# A nanobody against a Symbiobacterium nitrate reductase component

The nanobody covers a patch of strands and neighbouring loops on a nitrate reductase component from Symbiobacterium. This surface mixes valines and glycines with tyrosines and charged side chains.

Target sequence: MVISGLVFQCDPARVEAVAARLAGVPGLSDITPGGRPGYLVGVLESPGTEASVRTLDHLRAIPGVYSVLPAYIQSVEEDRT

Starting nanobody: QVQLQESGGGLEQPGGSLRLSCATSGVISSLNLIGWYRQAPGKQRELVATFASTGSTNYADFVEGRFTISRDNAKNTVYLQMNGLRPEDTAVYYCHAFSFNFGTLTLGRYWGQGTQVTVSS

Structure prediction before any mutation:
């Protein structure tokens, strides 16, 4: 399981439509506005690195998405117990 | 680090109500997203409801207007009001938070320990 933080830079006029499209992508969660116009952030969980790369390629092709930056960061997920 | 503590779970009859609470150790309004997931035995964890930093709320389709998420910034607490409970709502409910800092590119993802909700069949 590969877990990646993602930053989406989108056309501000289409960001709502992009967010709706992202809700249907397997492995994406926590999609929310990034705090700047046109930005979304989220988490991608994939079975492995190859699957992660394939998903990123598809995300970058979504109309209205200008870029997808994989911002994997020092923060870690806490236990769910 | 943000710590999350759920409360308010319990046993209820079909059609009944429960209010779940999640207290946070930090400033709740600074989180990009806070909300609720649930996991029934033998099933995958699934989203229930979220409250974004912008004030926007989102609900899974199965909620069908029965649950309401709300946030109290002064108490650093998020709530899930659960009405019209059904046996299929039986699960452990987890508080979840997500934060992202543009300046440091720091991602935080946090979970509580869960509170059991049981709706008798």
């Amino acid at each position: 399981m590969v877990i990646s933080g993602l930053v989406f830079q989108c056309d501000p006029a289409r960001v709502e439509a992009v967010a709706a499209r992202l809700a249907g992508v397997p492995g994406l969660s926590d999609i929310t506005p990034g705090g700047r116009p046109g930005y979304l952030v989220g988490v991608l969980e994939s079975p492995g690195t190859e699957a992660s790369v394939r998903t990123l390629d598809h995300l970058r092709a979504i109309p209205g998405v200008y870029s997808v930056l994989p911002a994997y960061i020092q923060s870690v997920e806490e236990d769910r117990t | 680090q943000v710590q999350l503590q759920e409360s308010g779970g319990g046993l209820e009859q079909p059609g009944g109500s429960l209010r779940l609470s999640c207290a946070t150790s930090g400033v709740i309004s600074s989180l990009n997203l806070i909300g609720w997931y649930r996991q029934a035995p033998g099933k995958q964890r699934e989203l229930v409801a979220t409250f974004a930093s912008t004030g926007s709320t989102n609900y899974a389709d199965f909620v069908e207007g029965r649950f309401t998420i709300s946030r109290d910034n002064a108490k650093n607490t998020v709530y899930l009001q659960m009405n019209g409970l059904r046996p299929e709502d039986t699960a452990v409910y987890y508080c979840h938070a997500f934060s992202f800092n543009f300046g440091t590119l720091t991602l935080g993802r946090y979970w509580g320990q869960g509170t059991q909700v049981t709706v008798s069949s």

Numbering runs sequentially along each chain, without an antibody scheme. All structures and effects on binding described here are computed, not measured in a laboratory. Each design mutates the parent, the best nanobody so far.

## Design 1

Problem: How does F102->L, in CDR3, compare with the starting nanobody?

Solution: It is inferior by the score. F102 lies against target G34, R36 and Y39, whereas the leucine variant cannot be placed reliably. A flat ring probably covers this site better than a small, branched side chain.

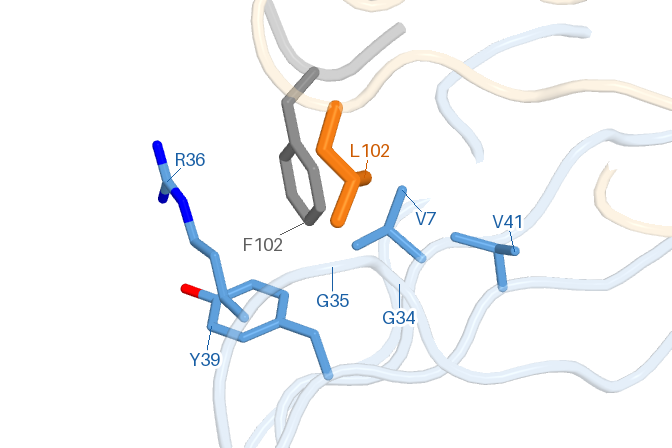
F102->L near target G34, R36 and Y39, with the old side chain gray, the new one orange and the target blue. The close-ups each come from a single predicted structure, whose polar contacts are dashed; the description keeps to bonds found in a majority of the models.

## Design 2

Problem: What does F102->W do?

Solution: By the score it is superior, and it becomes the parent. W102 keeps the packing on target G34, R36 and Y39 and adds a hydrogen bond to the G34 backbone. Tryptophan's ring NH, a donor that phenylalanine lacks, plausibly explains the gain.

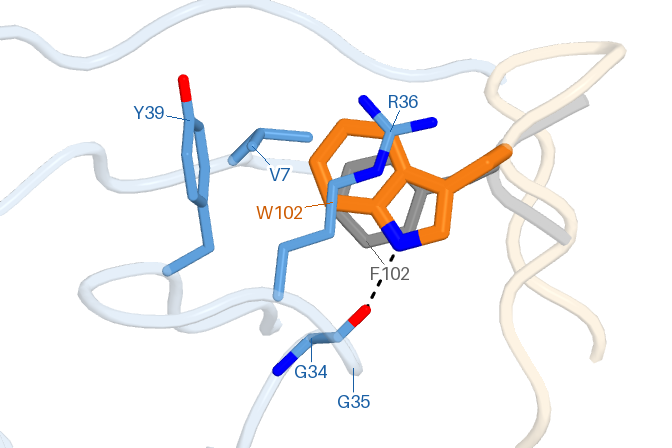
F102->W beside target G34, R36 and Y39.

## Design 3

Problem: How does L105->F, further along CDR3, fare?

Solution: This design is superior by the score and is carried forward. L105 offers only backbone hydrogen bonding with target Y72. F105 keeps that and also rests on target V7, L69, P70 and A71, a nonpolar patch that the larger ring seems able to reach.

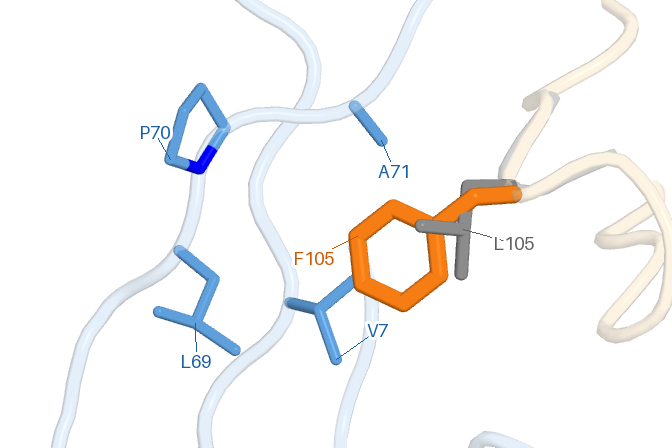
L105->F with target V7, L69, P70 and A71.

## Design 4

Problem: What follows from the reversal W102->F?

Solution: The result is far inferior by the score. Phenylalanine still covers target G34, R36 and Y39, and adds G35, but loses the hydrogen bond to G34, which suggests that this bond matters. Binder H96 also loses its packing on target D30, and F105 on P70.

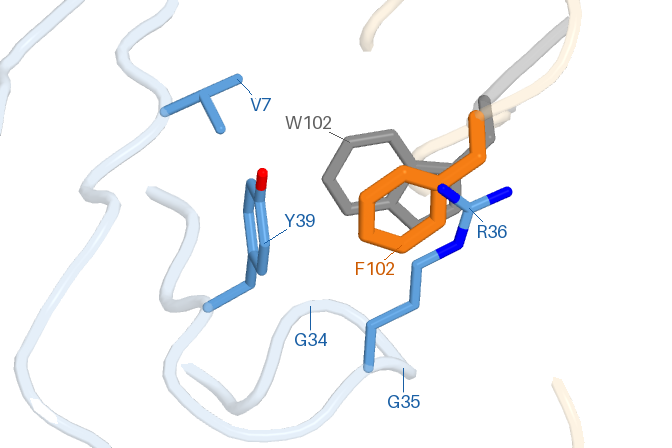
W102->F near target G34, G35, R36 and Y39.

## Design 5

Problem: What is the effect of L33->N, in CDR1?

Solution: It is far inferior by the score. The parent's L33 leans on target T32, and the variant has no dependable pose. A polar amide may be a poor substitute for that nonpolar contact.

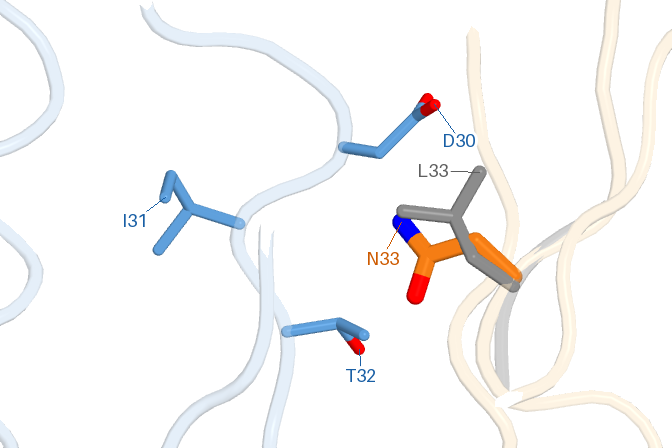
L33->N, overlaid on the parent's pose, by target D30, I31 and T32.

## Design 6

Problem: How does L33->N/T106->V/G108->A, spanning CDR1 and CDR3, compare?

Solution: The score rates it far inferior. In the parent, L33 meets target T32, T106 lies on Y72 and G108 grazes Q74. The variant's position is uncertain. L33->N is damaging alone, so little can be learned about the other mutations.

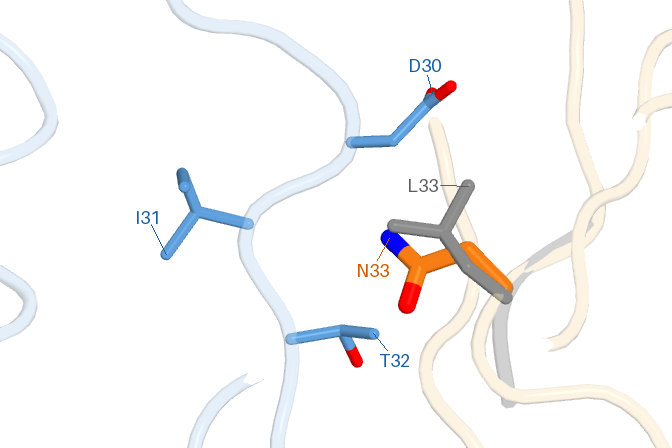
L33->N from this combination, overlaid on the parent's pose, near target D30 and T32.

## Design 7

Problem: What happens with G108->E in CDR3?

Solution: It proves inferior by the score. Glutamate, like glycine, only brushes target Q74. Nearby packing rearranges: binder L107 trades target G5 for G42 and V43, F98 leaves V43, F105 leaves P70, and F100 gains A71. The charged side chain may disturb the loop without finding a partner.

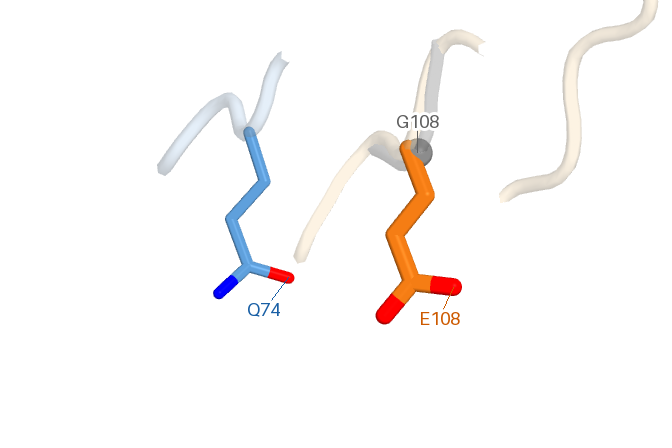
G108->E next to target Q74.

## Design 8

Problem: How does F98->L, early in CDR3, perform?

Solution: Superior by the score, it becomes the parent. F98 presses on target D30, T32, V41, G42 and V43, while L98 makes only glancing contact there. Binder F105 also loses target P70, and L107 loses A71 and I73. These contacts do not explain the improvement.

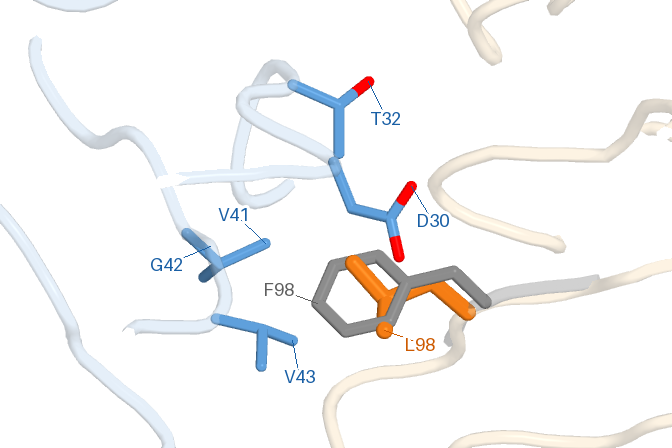
F98->L among target D30, T32, V41 and V43.

## Design 9

Problem: What does R109->Q, late in CDR3, do?

Solution: It is far inferior by the score. R109 packs on target V43, I73 and S75, forms a salt bridge with E45, and pairs its backbone with Q74 and V76. With glutamine the nanobody shifts, Q109 just skims Y72 and I73, and binder W111 leaves target E77. Lost charge or lost packing could be responsible.

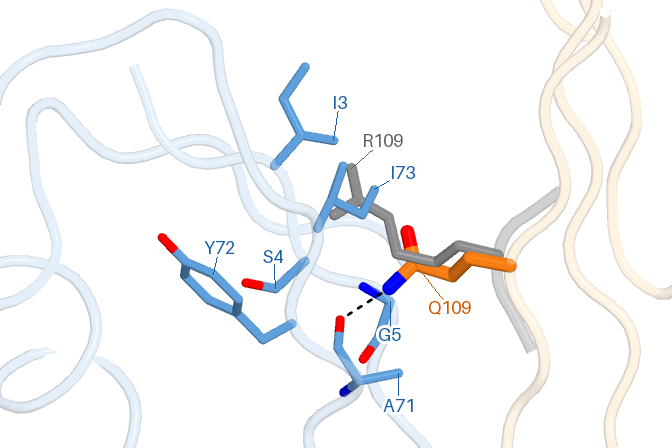
R109->Q near target Y72 and I73, with the parent overlaid on the new pose.

## Design 10

Problem: How does R109->K compare?

Solution: By the score, this design is far inferior. Lysine loses arginine's packing, salt bridge and backbone pairing, leaving a faint contact with target Q74. Positive charge alone appears insufficient, and side-chain shape may matter more.

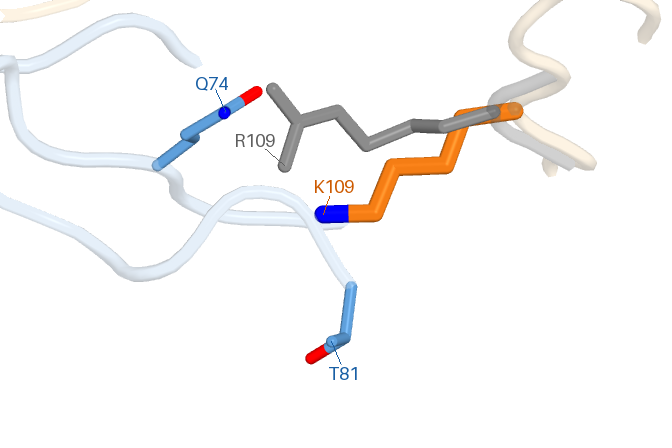
R109->K near target Q74 and T81, with the parent overlaid on the new pose.

## Design 11

Problem: What comes of W102->L?

Solution: It comes out far inferior by the score. W102 bonds to the target G34 backbone and lies against R36 and Y39, while the variant has no trustworthy placement. Leucine lacks both ring and donor, which probably accounts for the drop.

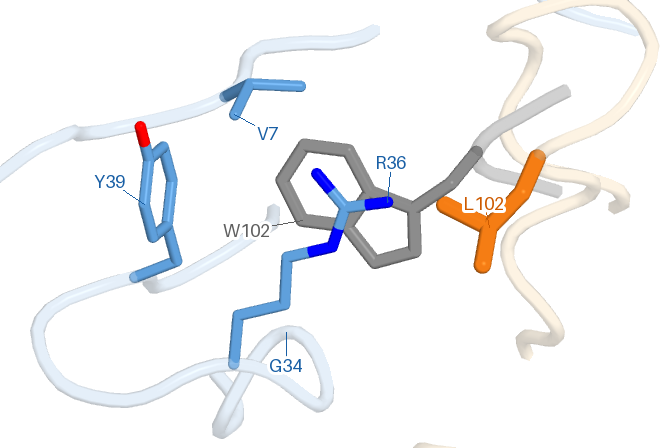
W102->L, overlaid on the parent's pose, by target G34, R36 and Y39.

## Design 12

Problem: How does the reversal F105->L fare?

Solution: The design is inferior by the score. Backbone pairing with target Y72 survives, but packing on V7, L69 and A71 disappears, and binder R109 loses target S75. This supports the inference that the ring's reach is what helps.

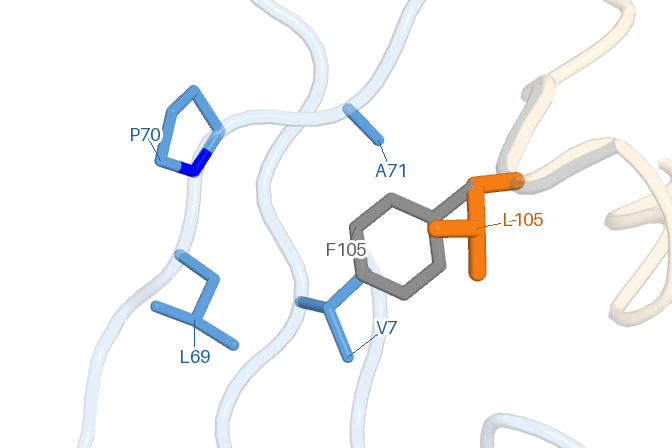
F105->L facing target V7, L69 and A71.

## Design 13

Problem: What does L98->P do?

Solution: The score finds it far inferior. L98 lightly touches target D30, T32, V41 and V43, and the proline variant cannot be positioned with confidence. Proline restricts the backbone and removes its NH, so it may distort the base of CDR3.

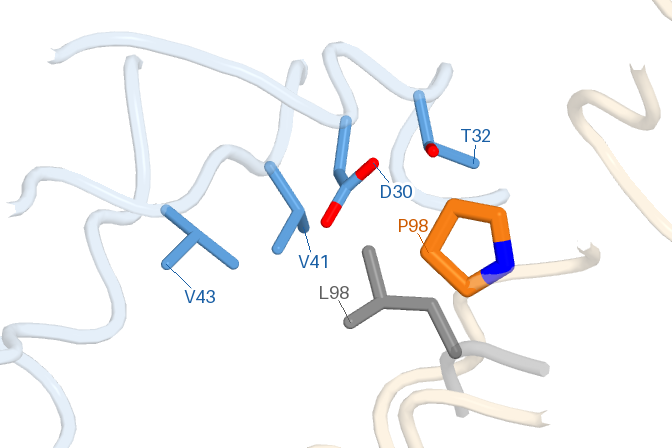
L98->P near target D30, T32, V41 and V43.

## Design 14

Problem: How does W102->L/F105->L/G108->P, all in CDR3, compare?

Solution: It is far inferior by the score. The mutations remove the rings facing target Y39 and V7 and stiffen the backbone beside Q74, and no reliable pose emerges. Each leucine is harmful alone, so proline's share is unknown.

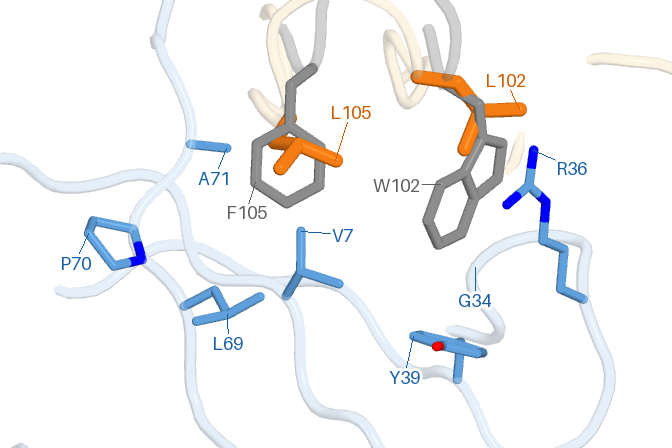
W102->L/F105->L, overlaid on the parent's pose, near target V7, R36, Y39 and L69.

## Design 15

Problem: What is the effect of L107->V in CDR3?

Solution: It is about level by the score, so the parent keeps leucine. Both residues pair their backbone with target Y72 and Q74. Leucine packs on V41 and valine on G5 and I73, suggesting that either nonpolar shape fits.

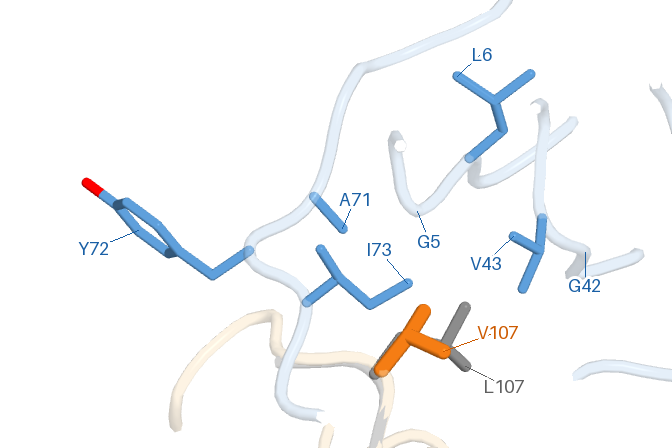
L107->V with target G5, Y72 and I73.

## Design 16

Problem: What happens with L107->E?

Solution: This one is far inferior by the score. L107 contacts target V41 and pairs with Y72 and Q74, but the variant's pose is unresolved. Burying a carboxylate among nonpolar residues is probably costly.

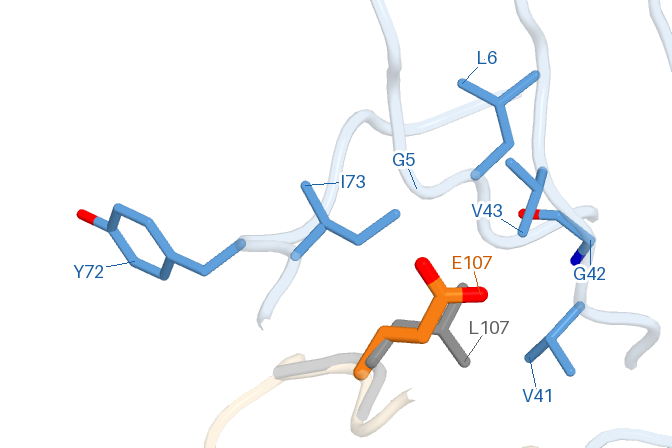
L107->E, overlaid on the parent's pose, near target V41, V43 and I73.

## Design 17

Problem: How does L33->N fare now that the parent carries L98?

Solution: It is inferior by the score. L33 here packs on target D30 and T32. N33 stays against T32 and hydrogen-bonds to it, but loses D30. The new bond apparently does not make up for leucine's packing.

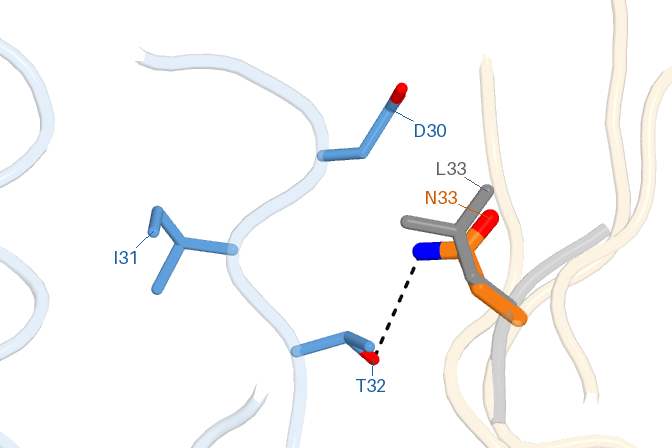
L33->N beside target D30, I31 and T32.

## Design 18

Problem: What does I34->V/G108->S/R109->L, in CDR1 and CDR3, do?

Solution: It is superior by the score and becomes the parent. Neither binder I34 nor V34 contacts the target steadily. S108 hydrogen-bonds to target Q74, which glycine only grazes. L109 gives up the E45 salt bridge but keeps the packing on V43, I73 and S75 and the backbone pairing with Q74 and V76. Binder F105 regains target P70. No single mutation can be credited, although the salt bridge appears dispensable in this combination.

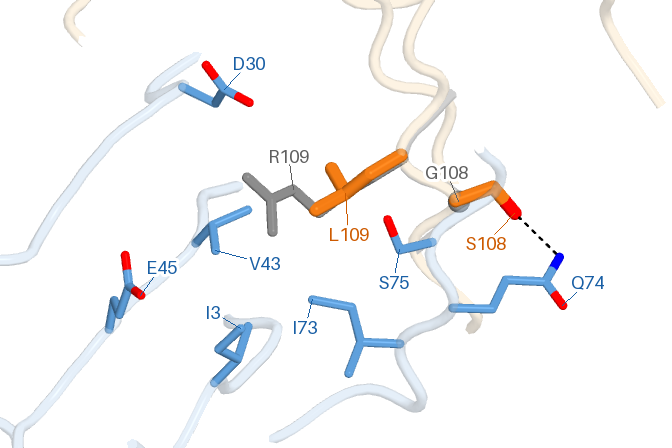
G108->S/R109->L with target V43, E45, I73, Q74 and S75.

## The resulting nanobody

Design 18 is the overall best, far superior to the start by the score, with a confidently predicted interface. It carries I34->V/F98->L/F102->W/L105->F/G108->S/R109->L.

Final sequence: QVQLQESGGGLEQPGGSLRLSCATSGVISSLNLVGWYRQAPGKQRELVATFASTGSTNYADFVEGRFTISRDNAKNTVYLQMNGLRPEDTAVYYCHALSFNWGTFTLSLYWGQGTQVTVSS

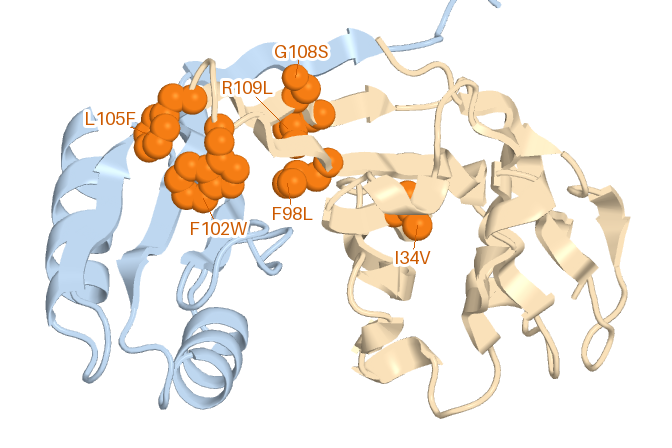
The final complex, with the target pale blue, the nanobody pale orange and side chains that differ from the start as orange spheres.

## What this target wants

The predictions favor a binder that runs alongside the target's strand, with the backbones of binder residues 105, 107, 109 and 111 hydrogen-bonded to target Y72, Q74, V76 and E78.

They favor tryptophan at binder position 102, bonding to target G34 and covering R36 and Y39, and phenylalanine at 105, over V7 and L69 to A71. Position 107 accepts leucine or valine, while leucine is preferred at 98 and at 33. Position 109 seems to need a side chain that packs on target V43 and I73, as arginine and leucine do. Serine at 108 supplies a bond to Q74, though neither it nor L109 is tested alone. Binder Y37 and H96, which bond to target D30, and F100, on V7 and V41, also contribute contacts but are never varied.

The predictions disfavor smaller side chains at 102 and 105, asparagine at 33, proline at 98, glutamate at 107 or 108, and glutamine or lysine at 109.